The target, a flavin reductase family protein from Acetobacteraceae: MAFEAQERAIELVRDTMAPLREPFIAAMRLVPTAVSVITTDGPAGRFGVTVSALASVSADPPMLLTCINFRSPACAAIRGNGVFTVNLLSEAQSHVADCFAGRATSGDHPAFDFGCASWTSDIACSAPRLEDAVAAFHCEVDHAHRAATHMVFIGRVIAARSTGAPALAYVAQDYARISKLSETALNVRN

The starting binder, a nanobody: EVQLVESGGGLVQAGGFLRLSCELRGSTFSNYVMAWFRQAPGKEREFVAGMTSSGYGLEFVKGRFTISRDNAKSTVYLQMSSLKPEDTAIYFCARSRNDLRWAYREAYDYWGRGTQVTVSS

Structure prediction before any mutation:
């Protein structure tokens, strides 16, 4: 594969489509998303990055995808290590999301510092699992595809954990809670 | 015949500098992941630095080692600075077509003979 030619082609498309960038971003901000921290560890090092892209690809076998900016150190490290963990954040974990998005957080921890949270490991996968996350999916990389500015990782899920905590959402440039339509009616009565 | 030729090793005092070079002969160069591994006596060969075919580099010894490549010369480099006695090892150059799991030695199909780096206290 000629990655240099692919990068030049991506740059050309980006230049000719520049008028669409701002309206695209504006519309995409309205999409509510879950918030995940993707982690990896191994010979290429330990890294984490906050992402919004998570989708189920298959239940049999269990597979998912996530999208990571090609320039993130986590992208190269995931490719090098061949493993990653998807840590789906609870509504109590927005500070972890900020940390791995490169934003300053309260407390003593600089951005991208794993010390901002508590992590554990799995015998089958070296990529850290976030304690008390809504769910965690330990993955081996199945495929990695460059799409413009991002790498799309397809992961084979080799272990999954969940706590059932309420998930953190992100929409309109802000963190949000998720409420069920039926629970909204019930909560009003209380 | 495909051959990887390392050079630039030697004896250096702690805190010193070395630049390792590895030329790929008998093959195209720009399509391959190129990497440096090292092996200290009694230890397993470990990943040091790698550079993808797109030119993205990753260095395990952050802040001290830098990988680069020159496609016109079919050569990959490892610039080593602030050397420590624990960096003493045979340094191997390696080549892979695989853009995944390139931090593992099993991804590599050709290896150089290695160049000795010795860092004295």
């Amino acid at each position: 594969m000629a990655f240099e030619a692919q990068e030049r082609a991506i740059e050309l498309v980006r230049d000719t489509m520049a008028p669409l960038r701002e309206p695209f971003i504006a519309a995409m901000r309205l999409v509510p998303t879950a918030v995940s921290v993707i982690t990896t560890d191994g010979p290429a090092g330990r890294f984490g990055v906050t992402v919004s892209a998570l989708a189920s690809v298959s239940a049999d076998p269990p597979m998912l995808l996530t999208c990571i900016n090609f320039r993130s150190p986590a992208c190269a490290a995931i490719r090098g290590n061949g493993v990653f963990t998807v840590n789906l954040l609870s509504e109590a974990q927005s500070h972890v999301a900020d940390c791995f998005a490169g934003r300053a957080t309260s407390g003593d921890h600089p951005a991208f510092d794993f010390g901002c949270a508590s992590w554990t490991s799995d015998i089958a996968c070296s990529a850290p699992r976030l304690e008390d996350a809504v769910a965690a999916f330990h993955c081996e990389v199945d495929h990695a595809h460059r799409a413009a500015t991002h790498m799309v990782f397809i992961g084979r899920v080799i272990a999954a954990r969940s706590t059932g905590a309420p998930a953190l959402a992100y929409v309109a440039q802000d963190y949000a809670r998720i409420s069920k339509l039926s629970e909204t009616a019930l909560n009003v009565r209380n | 015949e495909v051959q990887l030729v390392e050079s630039g090793g030697g004896l250096v005092q702690a805190g010193g500098f070395l630049r390792l070079s590895c030329e790929l002969r008998g093959s195209t160069f720009s399509n391959y992941v190129m990497a440096w591994f090292r092996q200290a006596p009694g230890k397993e060969r470990e990943f040091v630095a790698g550079m993808t075919s797109s030119g993205y580099g990753l260095e395990f010894v952050k802040g001290r080692f830098t990988i680069s490549r020159d496609n016109a010369k079919s050569t990959v480099y490892l610039q080593m600075s602030s050397l420590k006695p624990e960096d003493t090892a045979i340094y191997f150059c390696a080549r892979s077509r695989n853009d995944l799991r390139w931090a593992y030695r099993e991804a590599y199909d050709y290896w150089g003979r290695g160049t000795q780096v010795t860092v004295s206290s």

The site centers on the target's P43–G45 loop and a helical stretch from A76 to N81. The binder's CDR3, from L100 to Y104, lies along this stretch and forms backbone hydrogen bonds with it, while Y56 and L58 of CDR2 pack alongside. Binder framework residues F47 and F60 rest against the target loop. Numbering is sequential along each chain and follows no antibody scheme.

All structures are predicted, and every binding outcome is inferred from them without measurement. Each mutant is compared with the parent sequence, meaning the best design up to that point.

L58W, in CDR2, brings a predicted loss in complex formation. The leucine sits against target A44 and A77, whereas the tryptophan mutant cannot be placed reliably on the target. The indole may be too bulky for the space between loop and helix.

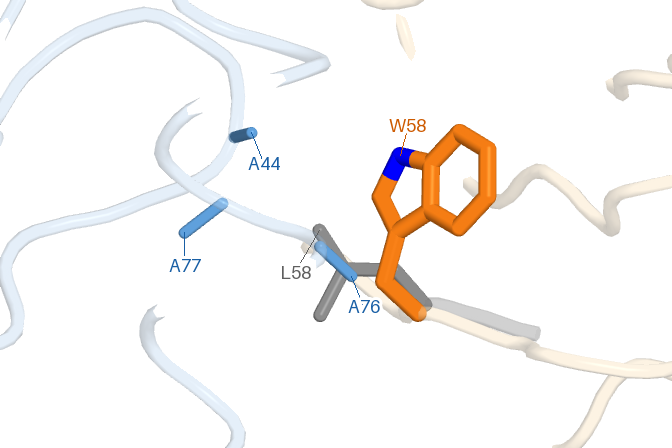
L58W near target A44, A76 and A77, with the old side chain gray, the new one orange and target residues blue. Only one of the repeated predictions is pictured each time, with dashes for its possible hydrogen bonds; a bond that most other predictions lack is treated as absent in the text.

Predicted binding drops with A103S in CDR3. The alanine nestles against target P43, A44 and G80 and shares a backbone hydrogen bond with G80. Serine yields no dependable complex, perhaps because its hydroxyl is poorly accommodated in this snug spot.

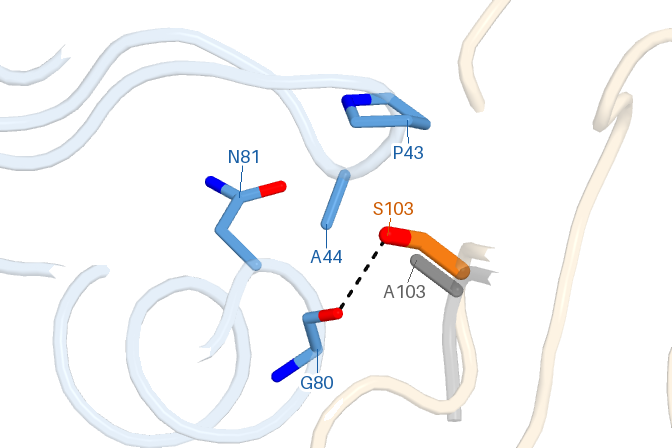
A103S beside target P43, A44, G80 and N81.

Y104E is expected to make the binder stick less tightly. The CDR3 tyrosine lies against target P43 and N81 and hydrogen-bonds to the N81 backbone. With glutamate the binding mode is uncertain, plausibly because a carboxylate cannot replace a ring packed against proline.

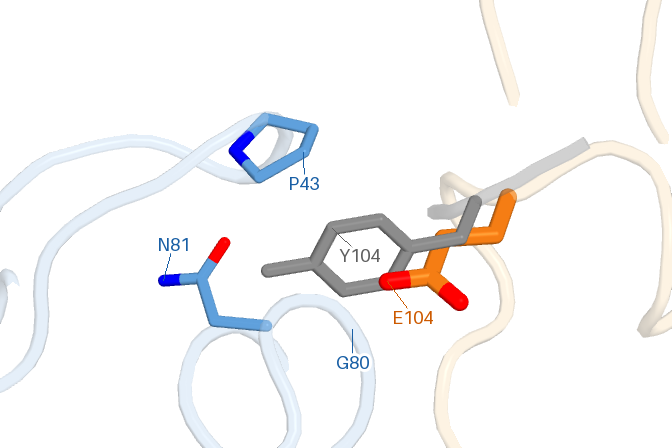
Y104E with target P43, G80 and N81.

For R97G, the computed consequence is a loss of binding. This CDR3 arginine has no persistent target contact, yet the mutant has no reliable placement. Contacts do not explain the result, though glycine may loosen the loop.

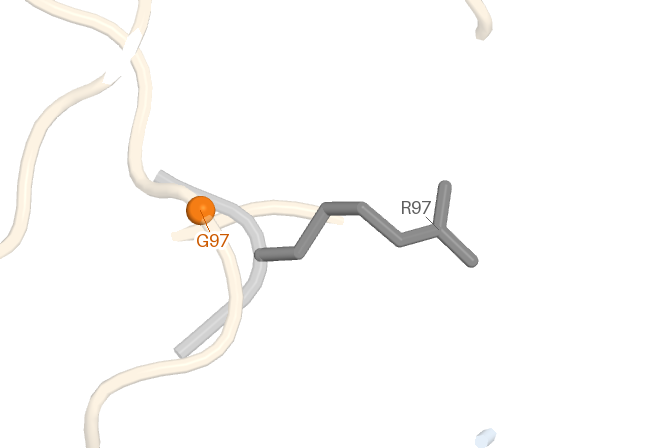
R97G overlaid on the parent's pose, with no target residue near enough to draw.

Modelled binding rises with Y56V, and this mutant becomes the parent sequence. Valine keeps the tyrosine's contact with target A76. Elsewhere, binder S54 gains contact with target F70, and binder F60 leaves target P43 and G45. The smaller side chain may let CDR2 settle differently against the helix.

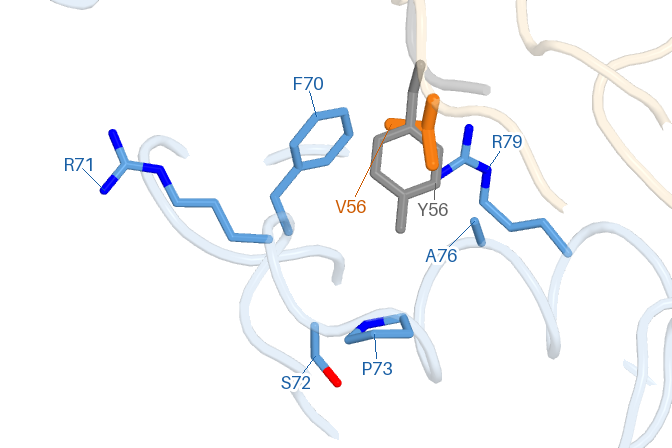
Y56V among target F70, P73, A76 and R79.

L100E is predicted to tighten binding and is carried forward. The CDR3 leucine packs against target R79 and V141, while glutamate only grazes R79 and D142. A negative charge near the arginine may help, but such sparse contacts leave the cause open.

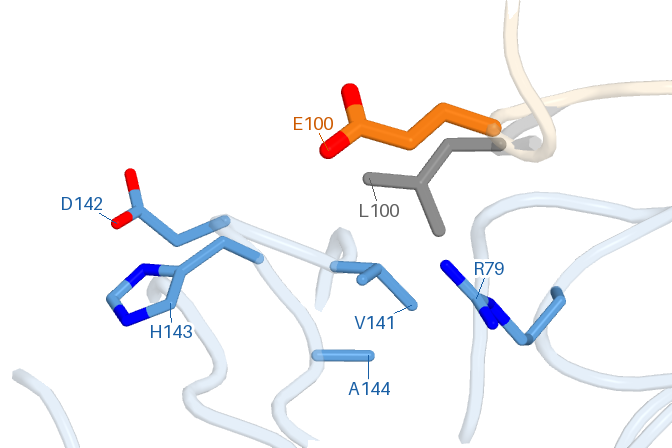
L100E near target R79, V141 and D142.

L58A brings a large predicted loss in complex formation. In the current parent sequence, L58 contacts target F47, A76 and A77, whereas alanine reaches only target A44. Shortening the side chain probably leaves this hydrophobic patch uncovered.

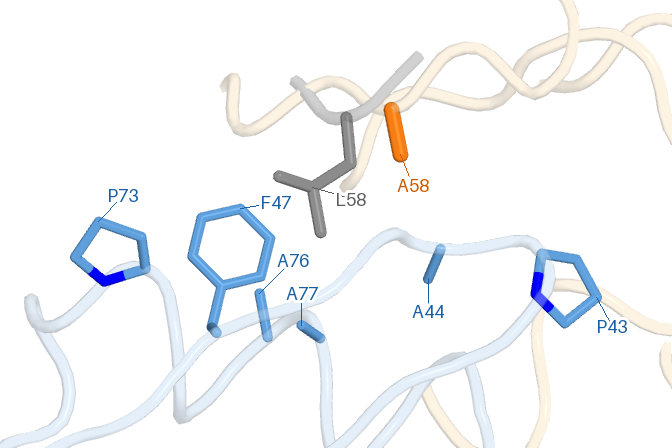
L58A with target A44, F47, A76 and A77.

Given E100L and A103N together, computed binding drops sharply. No trustworthy complex emerges to replace the close fit of A103 against target P43, A44 and G80. E100L undoes a favorable change, and asparagine may crowd the alanine's niche, so both could contribute.

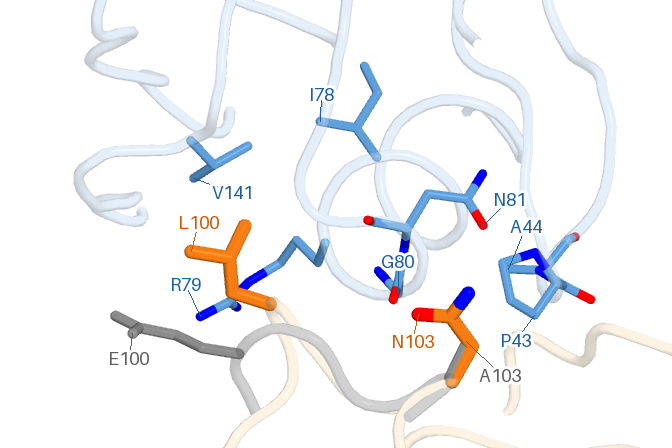
E100L and A103N overlaid on the parent's pose, near target P43, A44, R79, G80 and V141.

S54A with L58P is expected to weaken the binder's hold. A54 touches target F70, where the serine now has no lasting contact, but P58 gives up target F47, A76 and A77. Binder V56 also leaves target A76, and binder W102 loses its backbone hydrogen bond to target G80 while gaining contact with A44. Proline may distort CDR2, although it is not tested alone.

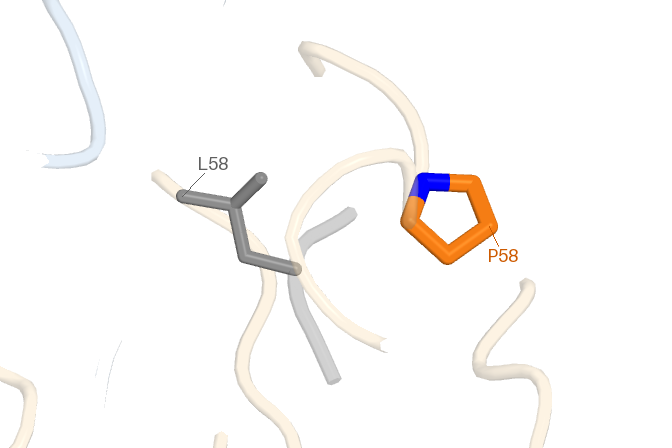
L58P with the old binder overlaid on the new pose and no target residue near enough to draw.

For W102N, the predicted consequence is a large loss of binding. The CDR3 tryptophan covers target A76, R79 and G80 and hydrogen-bonds to the backbones of A76 and G80. The mutant cannot be positioned with confidence, which suggests that a small amide is no substitute for the broad indole surface.

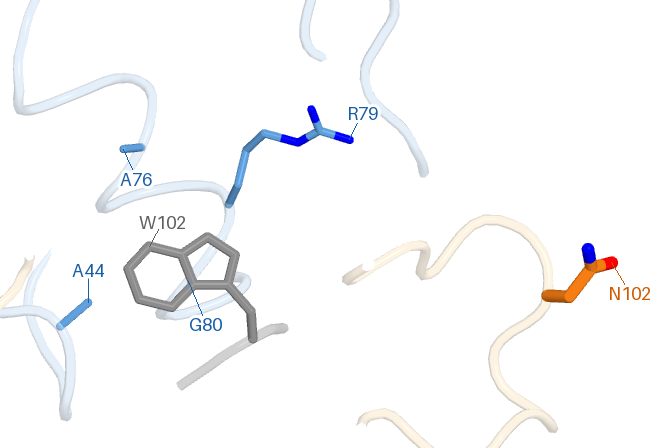
W102N overlaid on the parent's pose, with target A44, A76, R79 and G80.

Modelled binding falls with L58M. Methionine meets the same target residues as leucine, F47, A76 and A77, so the contacts do not account for the difference. The branched, less flexible leucine may simply fit better.

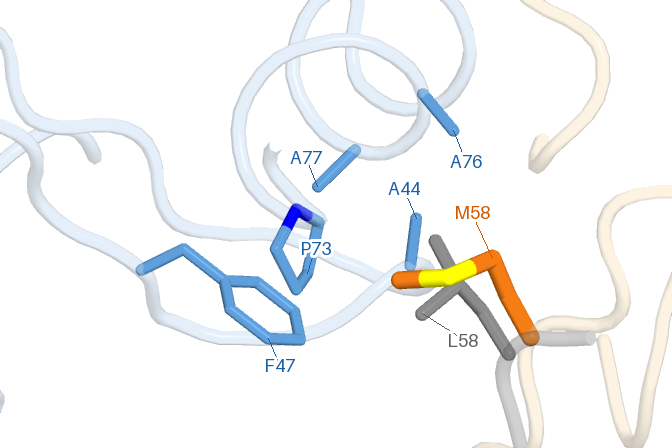
L58M beside target F47, A76 and A77.

S54A with D99E is predicted to make the binder stick more tightly, and both mutations enter the parent sequence. A54 again picks up target F70. In CDR3, E99 keeps the aspartate's salt bridge to target R79 and replaces a packing contact with a backbone hydrogen bond to that residue. Binder W102 also gains target A44. The benefit could come from either mutation or both.

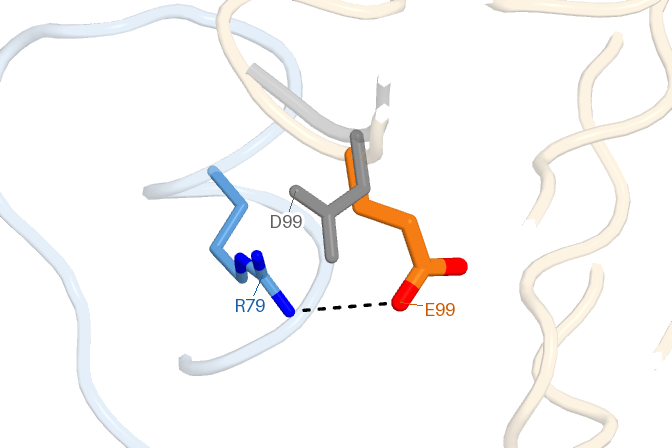
D99E with target R79.

G57K with N98S brings a large computed loss in complex formation. Neither position contacts the target steadily, before or after, but the interface shifts around them. Binder V56 loses target A76, and binder W102 loses target A44 and its backbone bond to G80. Binder L58, F60 and E99 gain packing with target A44, G45 and R79, respectively. Either mutation may act indirectly through loop shape.

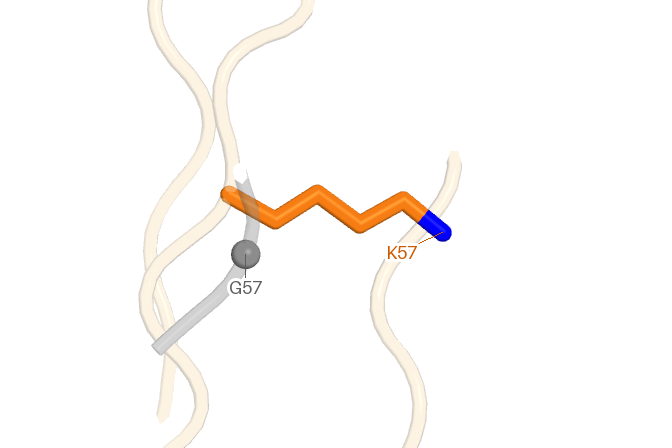
G57K, with no target residue near enough to draw.

Given L58N and E100L, predicted binding drops steeply. N58 exchanges target F47, A76 and A77 for contact with A44 and a hydrogen bond to its backbone. L100 packs against target R79 and V141, where glutamate only brushes R79. Binder W102 loses target A44 and its hydrogen bond to A76. Lost hydrophobic packing and the reversal at position 100 may both contribute.

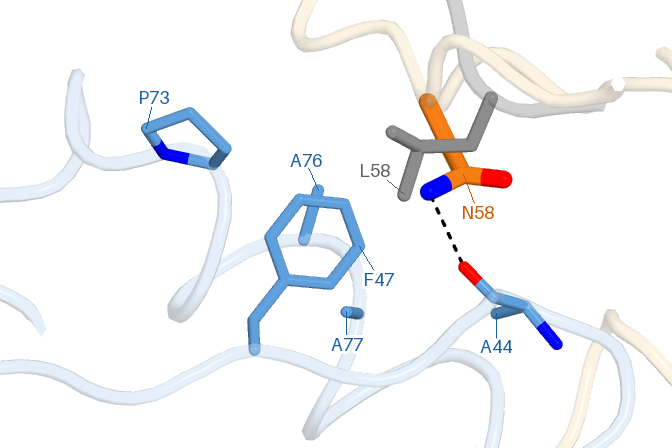
L58N near target A44, F47, A76 and A77.

Y104M is expected to make the binder hold far less tightly. The tyrosine's packing against target P43 and N81 and its bond to the N81 backbone give way to an uncertain binding mode. Since glutamate is also unfavorable here, the position probably needs the ring, its hydroxyl or both.

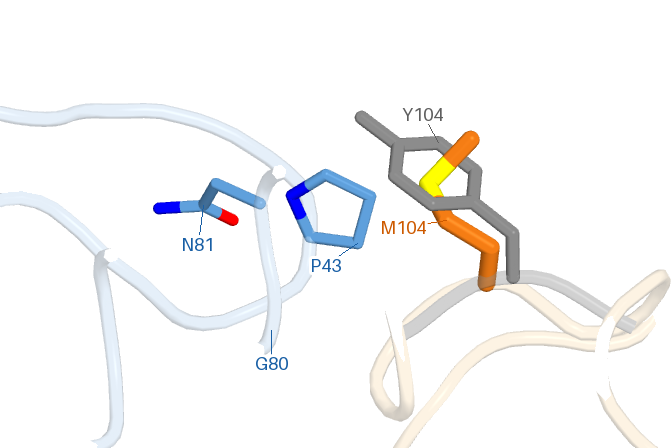
Y104M with target P43, G80 and N81.

L58M, now made in the parent sequence carrying A54 and E99, again brings a predicted loss of binding. Methionine retains target F47 and A77 but trades A76 for P73. Hydrophobicity alone appears insufficient to match leucine.

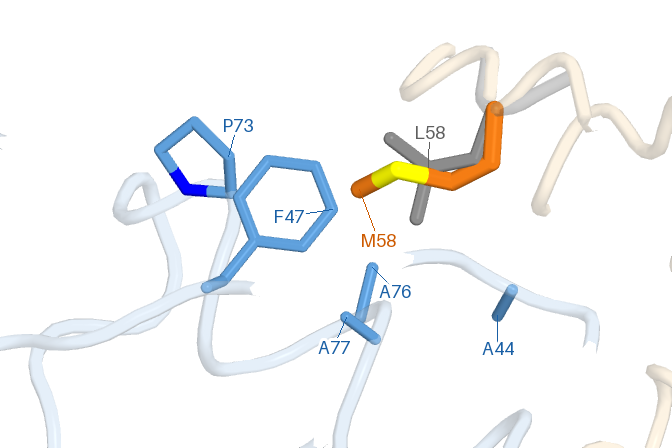
L58M among target F47, P73, A76 and A77.

Computed binding drops sharply with A103M. Alanine fits against target P43, A44 and G80, while the mutant yields no credible complex. As with serine and asparagine, a larger side chain probably obstructs the close approach needed for the backbone bond to G80.

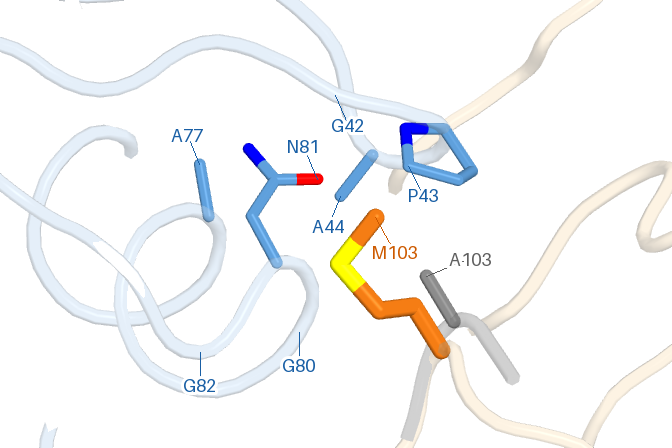
A103M overlaid on the parent's pose, near target P43, A44, G80 and N81.

The best design carries Y56V, L100E, S54A and D99E. Its modelled interface is confident, and it is predicted to bind far better than the starting nanobody.

Its sequence: EVQLVESGGGLVQAGGFLRLSCELRGSTFSNYVMAWFRQAPGKEREFVAGMTSAGVGLEFVKGRFTISRDNAKSTVYLQMSSLKPEDTAIYFCARSRNEERWAYREAYDYWGRGTQVTVSS

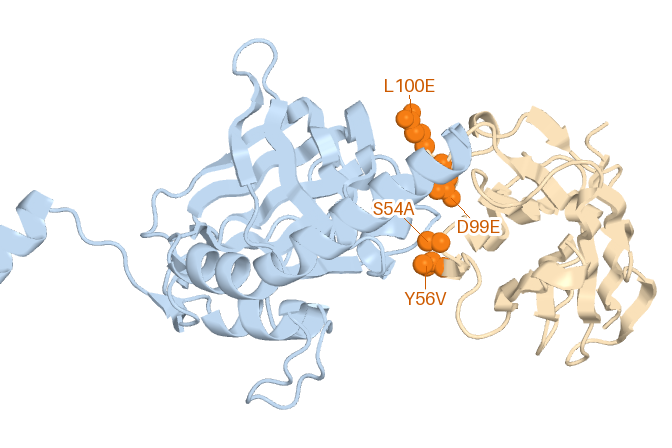
The final complex, with the target pale blue, the binder pale orange and side chains that differ from the start as orange spheres.

Against this target, the predictions favor a CDR3 whose backbone, from R101 to A103, hydrogen-bonds to target R79 and G80. They favor a broad tryptophan at 102 over the helix, a small alanine at 103 between helix and loop, and a tyrosine at 104 against target P43 and N81. Acidic residues suit binder positions 99 and 100 near target R79, with 99 supplying the salt bridge. In CDR2, the preference is for leucine at 58 on target F47, A76 and A77, and for valine over tyrosine at 56. Binder A54 adds contact with target F70, although a gain appears only together with E99.

The predictions disfavor enlarging A103, stripping the rings from W102 or Y104, and replacing L58 with any of the residues tried, even methionine. They also disfavor R97G and the G57K and N98S pair, so a loop residue without target contacts should not be assumed free to change.